Side-chain changes in a minibinder against a bacterial CULT domain-containing protein

The starting design is a helical, 65-residue minibinder that rests its first and third helices against a bacterial CULT domain-containing protein.

Target: MRVCRHGIARQQWCLDGAAAERGSADAAAARERGARERPRALLCAACRQRVTATNARVERGGQHEHLCTNPHGFAYHIGCFAAAPGCVAAGAAERGFSWFPGYAWQIAVCRGCWAHLGWRFGAGGDRFHGLILNRLVEEEGPGDSAGD

Starting design: QELAVLQEVVREIKEFKDRLYEDARRKGLSREEIKERFRRFREYQRRKYGKKAEILLKYIEEMFF

Folding the sequences together gives this model.
């Protein structure tokens, strides 16, 4: 029947376990919602400028992650973020070839080093960043240290 | 202030790209002529705006659809 494999179907790409909330799954999780995970910074891979954080992830176009190709043939694996304070949007807002219908886009670069990190999308009062995930690195969390 | 510089750099890069593509289509520029135009533009940008502008030029075909 339908489903599934819809290309970048959101269920496949949001299966990091904690990303999508299924009602049922977690009766368990519901009872302990208090054990929240600490957000981690997502840093520019080139200069380690703090760009955004794991708690800024959002879904747009039905999912958080997208595999997109620009008209010049470059492919990007992007994630959607509600805010990216370490980016600066630059250039005129443009609508041509937008991957998100109804959204204009501007380039988004690292505030620290001007590396190209993605695009800022806007439509009406809604804005989000589509950031190229392999140009970000997640900071090391405190619980990752080997010493328990 | 640094944001204003970034906006001007981005505008100049887009204008350079648009003019280069138009000239290449209309005049049939050779590969060497295109490389020389990039080399001169990169030097101009570096002199006028410093090293960060060169970083943006690496992405000239990616940033603009």
């Amino acid at each position: 029947m339908r489903v599934c494999r819809h290309g970048i179907a959101r269920q496949q790409w949001c299966l990091d376990g904690a990303a999508a909330e299924r009602g049922s799954a977690d009766a368990a999780a519901a009872r302990e919602r208090g054990a929240r995970e600490r957000p981690r910074a997502l840093l520019c891979a080139a200069c380690r400028q703090r760009v955004t954080a794991t708690n800024a992830r959002v879904e747009r176009g039905g999912q958080h992650e997208h595999l997109c190709t620009n008209p010049h043939g470059f492919a990007y694996h992007i994630g959607c973020f509600a805010a990216a304070p370490g980016c600066v949007a630059a250039g005129a807002a443009e609508r041509g070839f937008s991957w998100f219908p109804g959204y204009a886009w501007q380039i988004a670069v690292c505030r620290g080093c001007w590396a190209h990190l993605g695009w800022r999308f806007g439509a009406g009062g809604d804005r989000f960043h589509g950031l190229i995930l392999n140009r970000l690195v997640e900071e090391e969390g405190p619980g990752d240290s080997a010493g328990d | 202030q640094e944001l204003a510089v970034l906006q001007e750099v981005v505008r100049e890069i887009k204008e350079f790209k648009d003019r280069l593509y138009e000239d290449a289509r209309r005049k049939g520029l050779s590969r060497e002529e295109i490389k020389e135009r990039f080399r001169r533009f990169r030097e101009y940008q570096r002199r006028k705006y410093g090293k960060k502008a060169e970083i943006l030029l690496k992405y000239i075909e990616e940033m603009f659809f």

Helix 1 lies across the target's strand residues Val88, Ala90, Ile107 and Val109. Helix 3 follows the target loop from Gly112 to His116 and ends among aromatic residues, including Phe74, Tyr76 and Trp119. All structures and binding effects described here are computed, and none has been measured. Each variant alters the binder and is compared with the reference, the best design up to that point.

(1) Leucine 6 goes to glycine and leucine 56 to aspartate. Leu6 packs against target Val88, Ala90, Val109 and Trp114, and Leu56 against Trp114. Predicted affinity falls sharply. No reliable pose emerges, probably because removing one leucine and putting a charge in place of the other strips this hydrophobic patch of its partners.

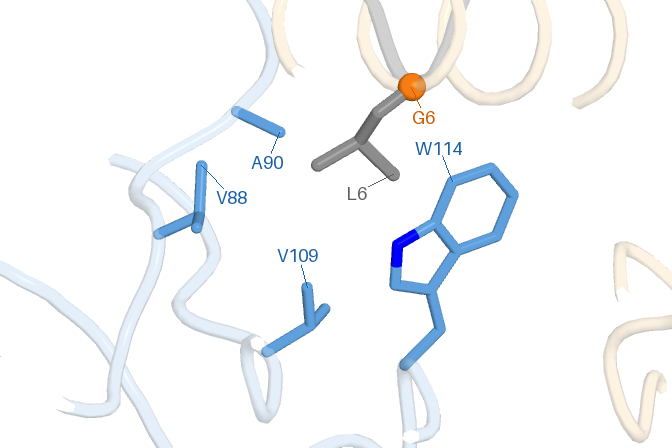
Leucine 6 to glycine, overlaid on the reference pose, with the old side chain gray, the new residue orange and target Val88, Ala90, Val109 and Trp114 blue. Dashes in these pictures mark polar contacts in a single prediction; the description keeps to bonds found in a majority of the models.

(2) The changes are tyrosine 59 to threonine and glutamate 62 to proline. Tyr59 lies against target Ala115, His116 and Arg135; Glu62 touches Phe74, hydrogen-bonds to Tyr76 and forms a salt bridge with Arg135. Predicted affinity rises greatly, and this variant becomes the reference. Thr59 hydrogen-bonds to the His116 backbone and, through its own backbone, to Arg135. Pro62 packs on Phe74 and makes a backbone bond to Asn70. The smaller residues may let the binder settle closer: its Val5, Ile55 and Ile60 gain contacts, although its Phe65 loses several.

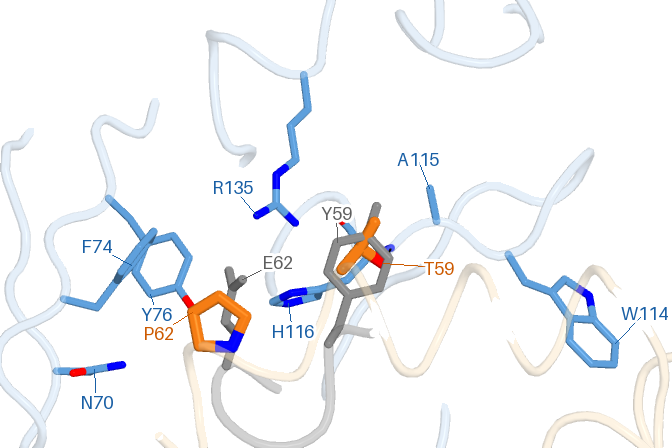
Glutamate 62 to proline and tyrosine 59 to threonine, with target Asn70, Phe74, Tyr76, His116 and Arg135.

(3) Helix 1 takes glutamate 2 to valine, leucine 3 to threonine and leucine 6 to phenylalanine. Glu2 rests on target Trp114, Leu3 grazes Val88, and Leu6 sits in the hydrophobic patch. Together these are expected to hurt considerably. Val2 has no lasting contact, while Phe6 keeps leucine's partners and adds Ala89. The ring may displace the helix, since binder Gln7 loses target Ala90 and Gly91.

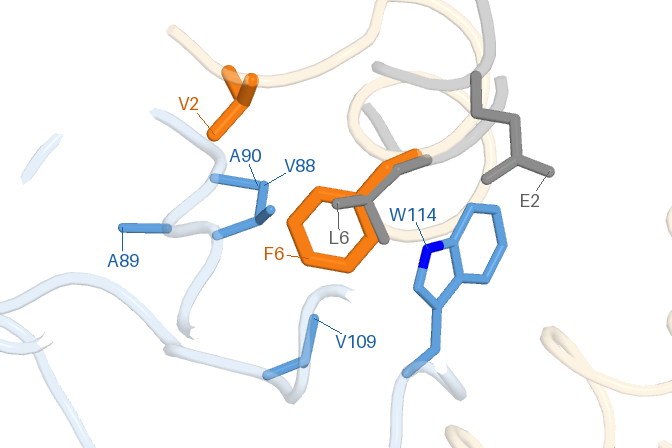
Leucine 6 to phenylalanine and glutamate 2 to valine, with target Val88, Ala89, Ala90, Val109 and Trp114.

(4) This variant combines leucine 3 to alanine, lysine 52 to tryptophan and proline 62 to threonine. Leu3 brushes target Val88, Lys52 bonds to the Gly112 backbone and packs on Cys113 and Trp114, and Pro62 meets Asn70 and Phe74. Predicted affinity decreases steeply. The pose is uncertain; disturbing both ends of the helix 3 contact surface is a plausible cause.

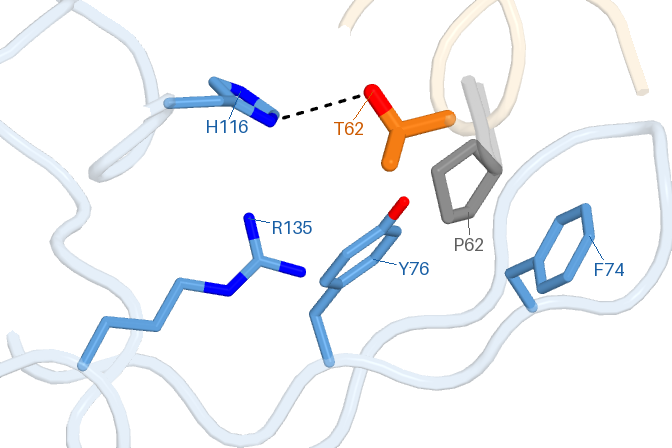
Proline 62 to threonine, with target Phe74, Tyr76, His116 and Arg135.

(5) Glutamate 2 goes to aspartate, leucine 6 to tyrosine and leucine 56 to glycine. All three original residues touch target Trp114. Predicted affinity falls far below the reference, with no dependable pose. Tyrosine may crowd the patch, while glycine removes packing and tends to loosen a helix.

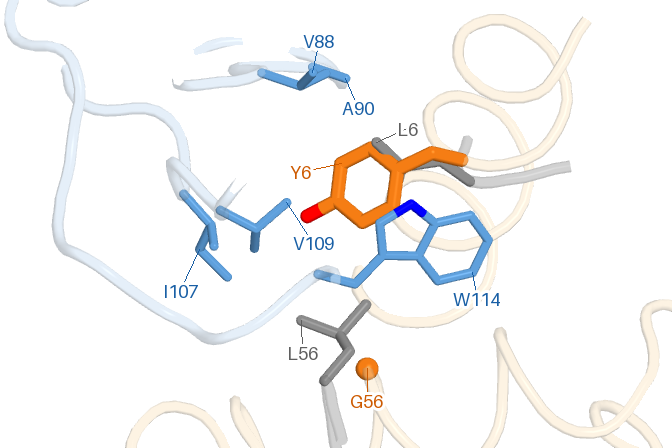
Leucine 6 to tyrosine and leucine 56 to glycine, with target Val88, Ala90, Val109 and Trp114.

(6) The changes are leucine 56 to glutamine and phenylalanine 65 to tyrosine. Leu56 packs on target Trp114, and the terminal Phe65 skims His72. The pair is expected to hurt badly. Gln56 reaches Val109 and Trp114, but a polar amide probably suits those surfaces poorly. Tyr65 finds no stable partner, and binder Met63 loses target Trp105 and Ile107.

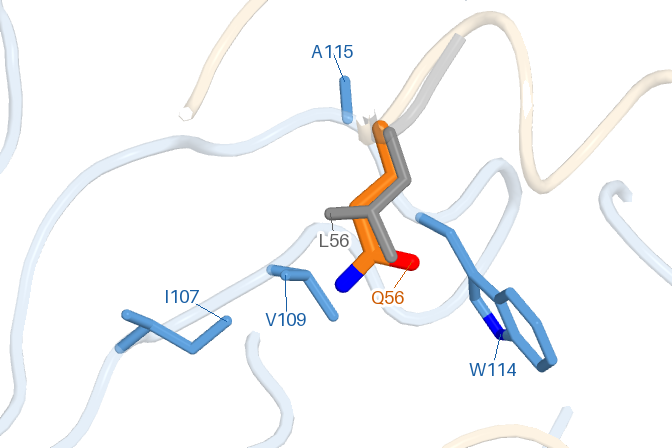
Leucine 56 to glutamine, with target Ile107, Val109, Trp114 and Ala115.

(7) Valine 10 goes to phenylalanine, threonine 59 to serine and isoleucine 60 to leucine. Val10 touches target Ala90 and Ile107, Thr59 contacts Ala115, His116 and Arg135, and Ile60 packs on Ile107 and His116. Predicted affinity increases, making this the new reference. Phe10 extends to Gly91 and Val109, Ser59 preserves threonine's hydrogen bonds, and Leu60 keeps isoleucine's partners. Fuller hydrophobic coverage may outweigh the contacts lost by binder Gln7 and Lys14, though no single change can be credited.

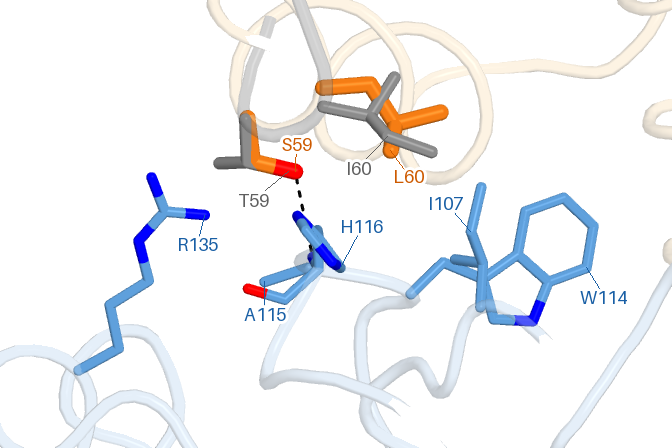
Threonine 59 to serine and isoleucine 60 to leucine, with target Ile107, Ala115, His116 and Arg135.

(8) Here the changes are glutamate 2 to aspartate, isoleucine 55 to asparagine and methionine 63 to alanine. Glu2 touches target Trp114, Ile55 covers Cys113 and Ala115, and Met63 packs on Trp105, Ile107 and His116. Predicted affinity falls a long way. Asp2 hardly reaches Trp114, Asn55 trades packing for a bond to the Cys113 backbone, and Ala63 meets Asn70 and Phe74 instead. Helix 3 seems to slip, as Leu60 also leaves target Ile107.

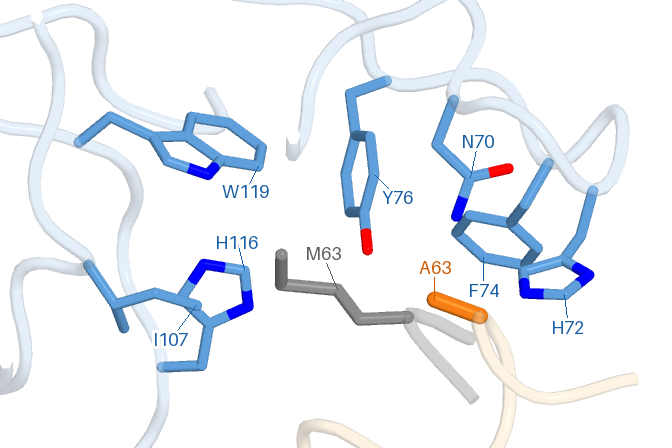
Methionine 63 to alanine, with target Asn70, Phe74, Ile107 and His116.

(9) Glutamate 2 goes to serine, leucine 6 to glutamate and lysine 52 to proline. Each original residue contacts target Trp114, and Lys52 also bonds to Gly112. The set is expected to hurt severely. No convincing pose is found, perhaps because Glu6 brings charge to a nonpolar patch and proline cannot make lysine's side-chain bond.

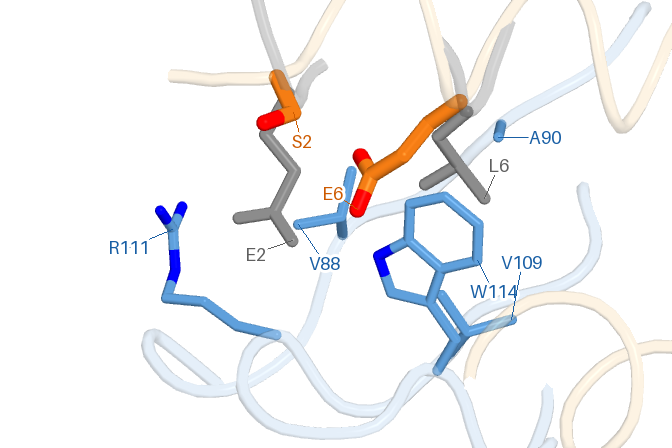
Leucine 6 to glutamate and glutamate 2 to serine, overlaid on the reference pose, with target Val88, Val109, Arg111 and Trp114.

(10) Glutamate 2 to aspartate and methionine 63 to alanine recur, replacing residues that contact target Trp114 and the Trp105, Ile107 and His116 group, respectively. Predicted affinity decreases, though less than in variant 8. Asp2 only grazes Trp114, and Ala63 touches just Phe74, apparently too short to replace methionine. The two variants differ only at position 55, suggesting that isoleucine serves better there than asparagine.

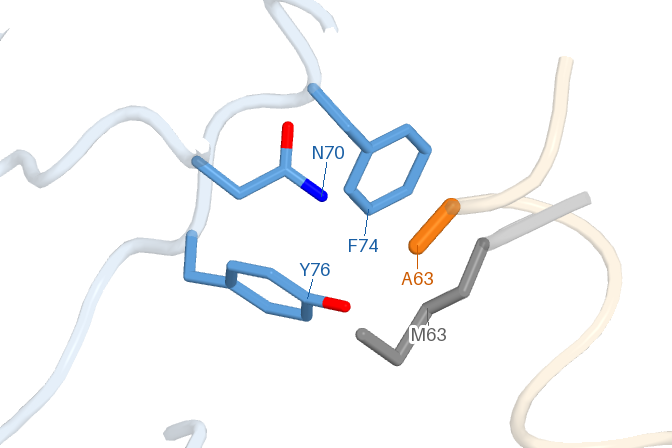
Methionine 63 to alanine, with the reference binder overlaid on the new pose, beside target Asn70, Phe74 and Tyr76.

(11) This variant carries glutamate 2 to asparagine, isoleucine 55 to lysine and leucine 56 to tryptophan. Glu2 and Leu56 touch target Trp114, and Ile55 touches Cys113 and Ala115. Predicted affinity falls markedly, and the binder cannot be placed reliably. Added charge and bulk may fit poorly against this loop.

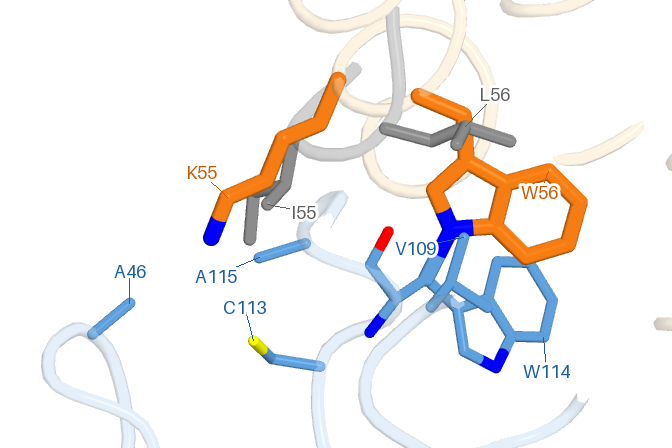
Leucine 56 to tryptophan and isoleucine 55 to lysine, with target Val109, Cys113, Trp114 and Ala115.

(12) Methionine 63 goes to alanine and phenylalanine 65 to leucine. Met63 packs on target Trp105, Ile107 and His116, whereas Phe65 only skims His72. The combination is expected to hurt. Leu65 makes no lasting contact, Ala63 again touches only Phe74, and binder Leu60 again loses target Ile107. This recurring pattern points to the missing methionine.

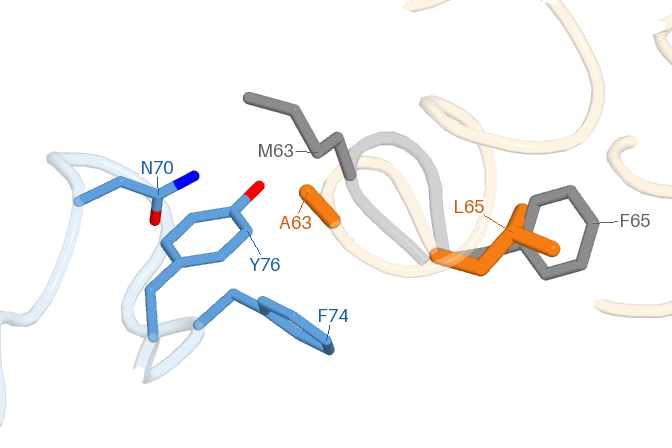
Methionine 63 to alanine and phenylalanine 65 to leucine, with the reference binder overlaid on the new pose, beside target Asn70, Phe74 and Tyr76.

(13) The changes are leucine 6 to asparagine and leucine 60 to valine. Leu6 occupies the patch around target Val109, and Leu60 lies on Ile107 and His116. Predicted affinity decreases sharply, leaving no trustworthy pose. A polar residue and a shorter one probably weaken hydrophobic packing on both helices.

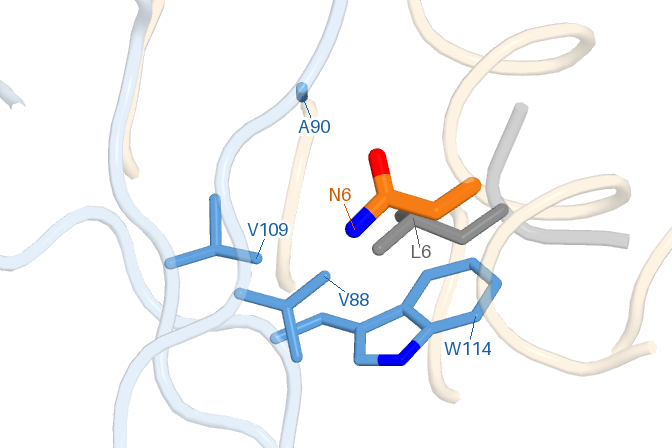
Leucine 6 to asparagine, with target Val88, Ala90, Val109 and Trp114.

(14) Leucine 6 goes to tyrosine, serine 59 to glutamate and leucine 60 to glutamate. The leucines flank target Val109 and Ile107, respectively, and Ser59 bonds to His116 and Arg135. These changes are expected to hurt greatly. The pose is unresolved; tyrosine may be too large, and the glutamates replace a hydroxyl donor and a nonpolar contact with charges.

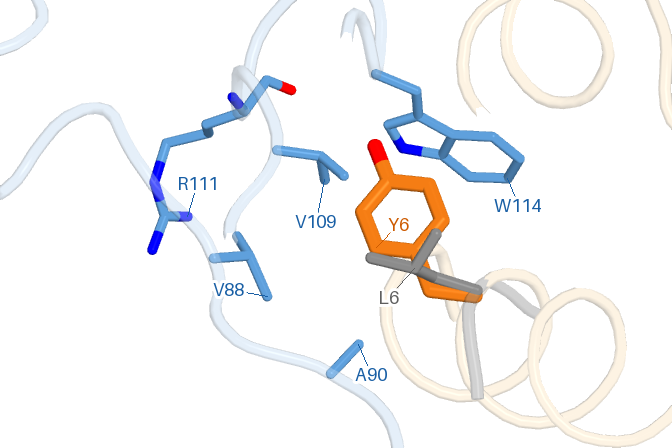
Leucine 6 to tyrosine, overlaid on the reference pose, with target Val88, Ala90, Val109 and Trp114.

(15) Leucine 56 to glutamine is paired with serine 59 to glycine. Leu56 rests on target Trp114, and Ser59 bonds to His116 and Arg135. Predicted affinity falls steeply. Gln56 again contacts Val109 and Trp114, while Gly59 makes only a backbone bond to His116. Both the added amide and the missing hydroxyl probably contribute.

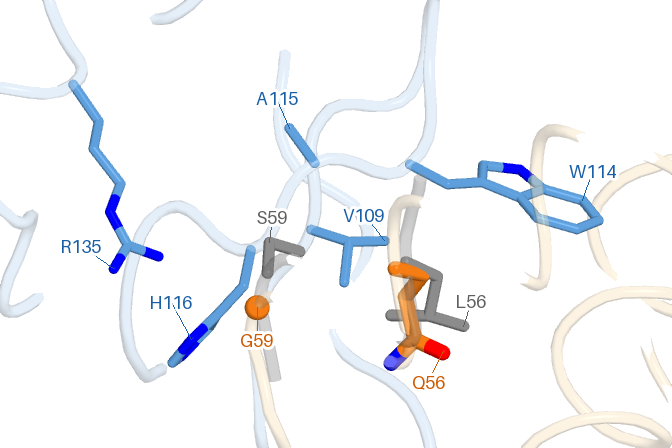
Serine 59 to glycine and leucine 56 to glutamine, with target Val109, Trp114, His116 and Arg135.

(16) Leucine 3 goes to methionine and phenylalanine 10 to proline. Leu3 grazes target Val88, and Phe10 spans Ala90, Gly91, Ile107 and Val109. Predicted affinity decreases substantially. Met3 packs on Val88 and binder Leu6 gains a backbone bond to Gly91, but Pro10 loses Ile107 and Val109. Proline may also distort helix 1.

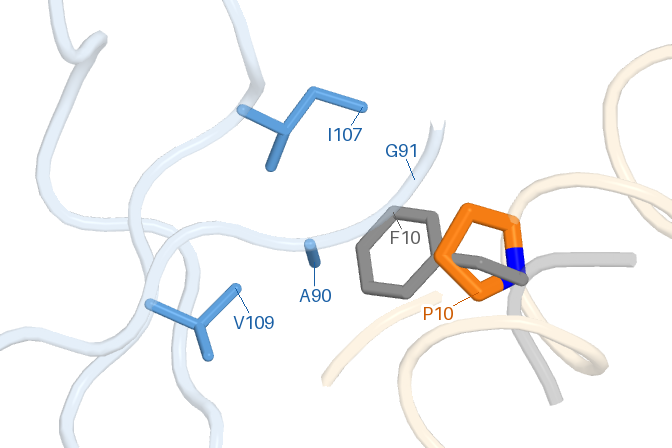
Phenylalanine 10 to proline, with target Ala90, Gly91, Ile107 and Val109.

(17) The changes are alanine 53 to tyrosine and leucine 56 to lysine. Ala53 brushes target Trp114, and Leu56 packs against it. The pair is expected to hurt strongly. No firm pose results, plausibly because a large ring and a charge disrupt the fit around that tryptophan.

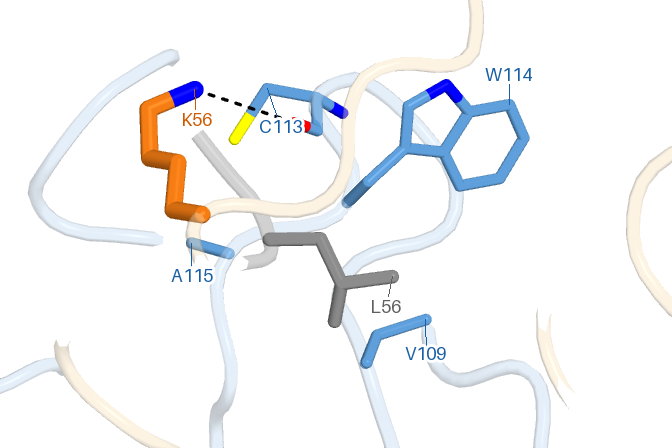
Leucine 56 to lysine, with target Val109, Cys113, Trp114 and Ala115.

(18) Glutamate 2 goes to methionine and tyrosine 21 to aspartate. Glu2 packs on target Trp114, and Tyr21 lightly touches His72. Predicted affinity is essentially unchanged, so the reference stays. Met2 keeps the Trp114 contact and Asp21 has no stable partner, suggesting that neither the charge at position 2 nor the ring at 21 is essential.

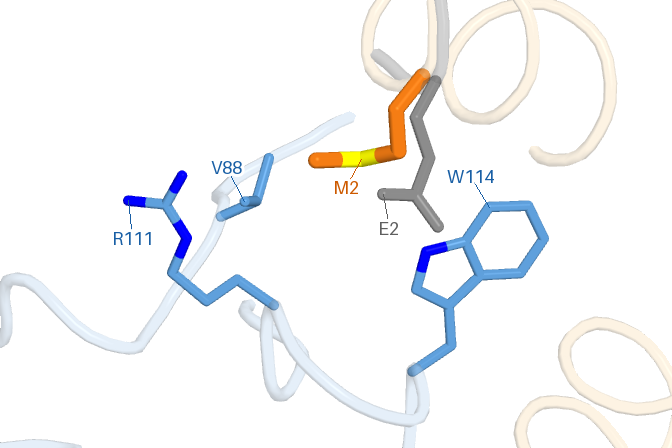
Glutamate 2 to methionine, with target Val88, Arg111 and Trp114.

(19) This variant takes valine 5 to arginine, tyrosine 21 to histidine and phenylalanine 65 to leucine. Val5 packs on target Trp114, while both aromatics skim His72. Predicted affinity holds about level, and the reference is retained. Arg5 scarcely touches Trp114, His21 makes no steady contact, and Leu65 forms a backbone bond to His72. These positions appear peripheral.

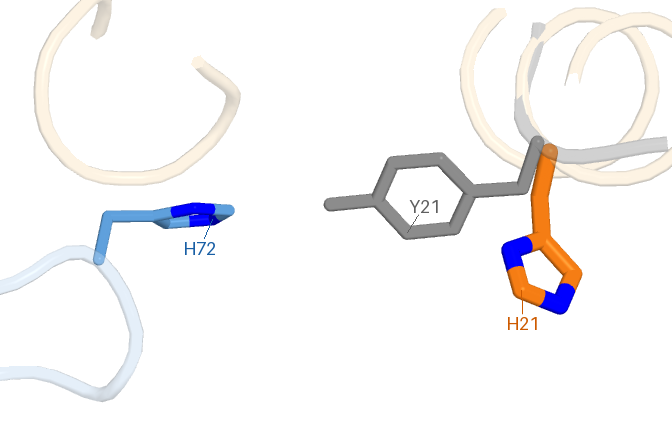
Tyrosine 21 to histidine, with target His72.

The best design overall is variant 7, which carries Phe10, Ser59, Leu60 and Pro62. Its predicted affinity is far above that of the start, and its interface is modelled with confidence.

Final design: QELAVLQEVFREIKEFKDRLYEDARRKGLSREEIKERFRRFREYQRRKYGKKAEILLKSLEPMFF

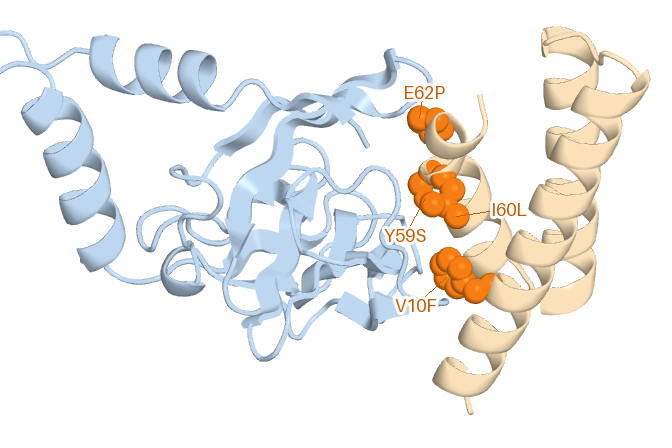
The final complex, with the target pale blue, the binder pale orange and side chains that differ from the start as orange spheres.

The predictions favor a continuous hydrophobic face against target Val88, Ala90, Ile107, Val109 and Trp114, supplied by binder Leu6, Phe10, Leu56 and Leu60, with the long Met63 reaching target Trp105. Along the target loop, they favor Lys52 bonding to Gly112, nonpolar Ile55 over Cys113 and Ala115, and a small hydroxyl residue at 59 bonding to the His116 backbone. Binder Pro62 suits the surface at target Asn70 and Phe74, while positions 2, 5, 21 and 65 appear more tolerant. Because changes always come in combination, most single-position preferences remain inferences. The predictions argue against polar, charged, aromatic or glycine replacements for Leu6 and Leu56, proline at 10, and shortening Met63 to alanine.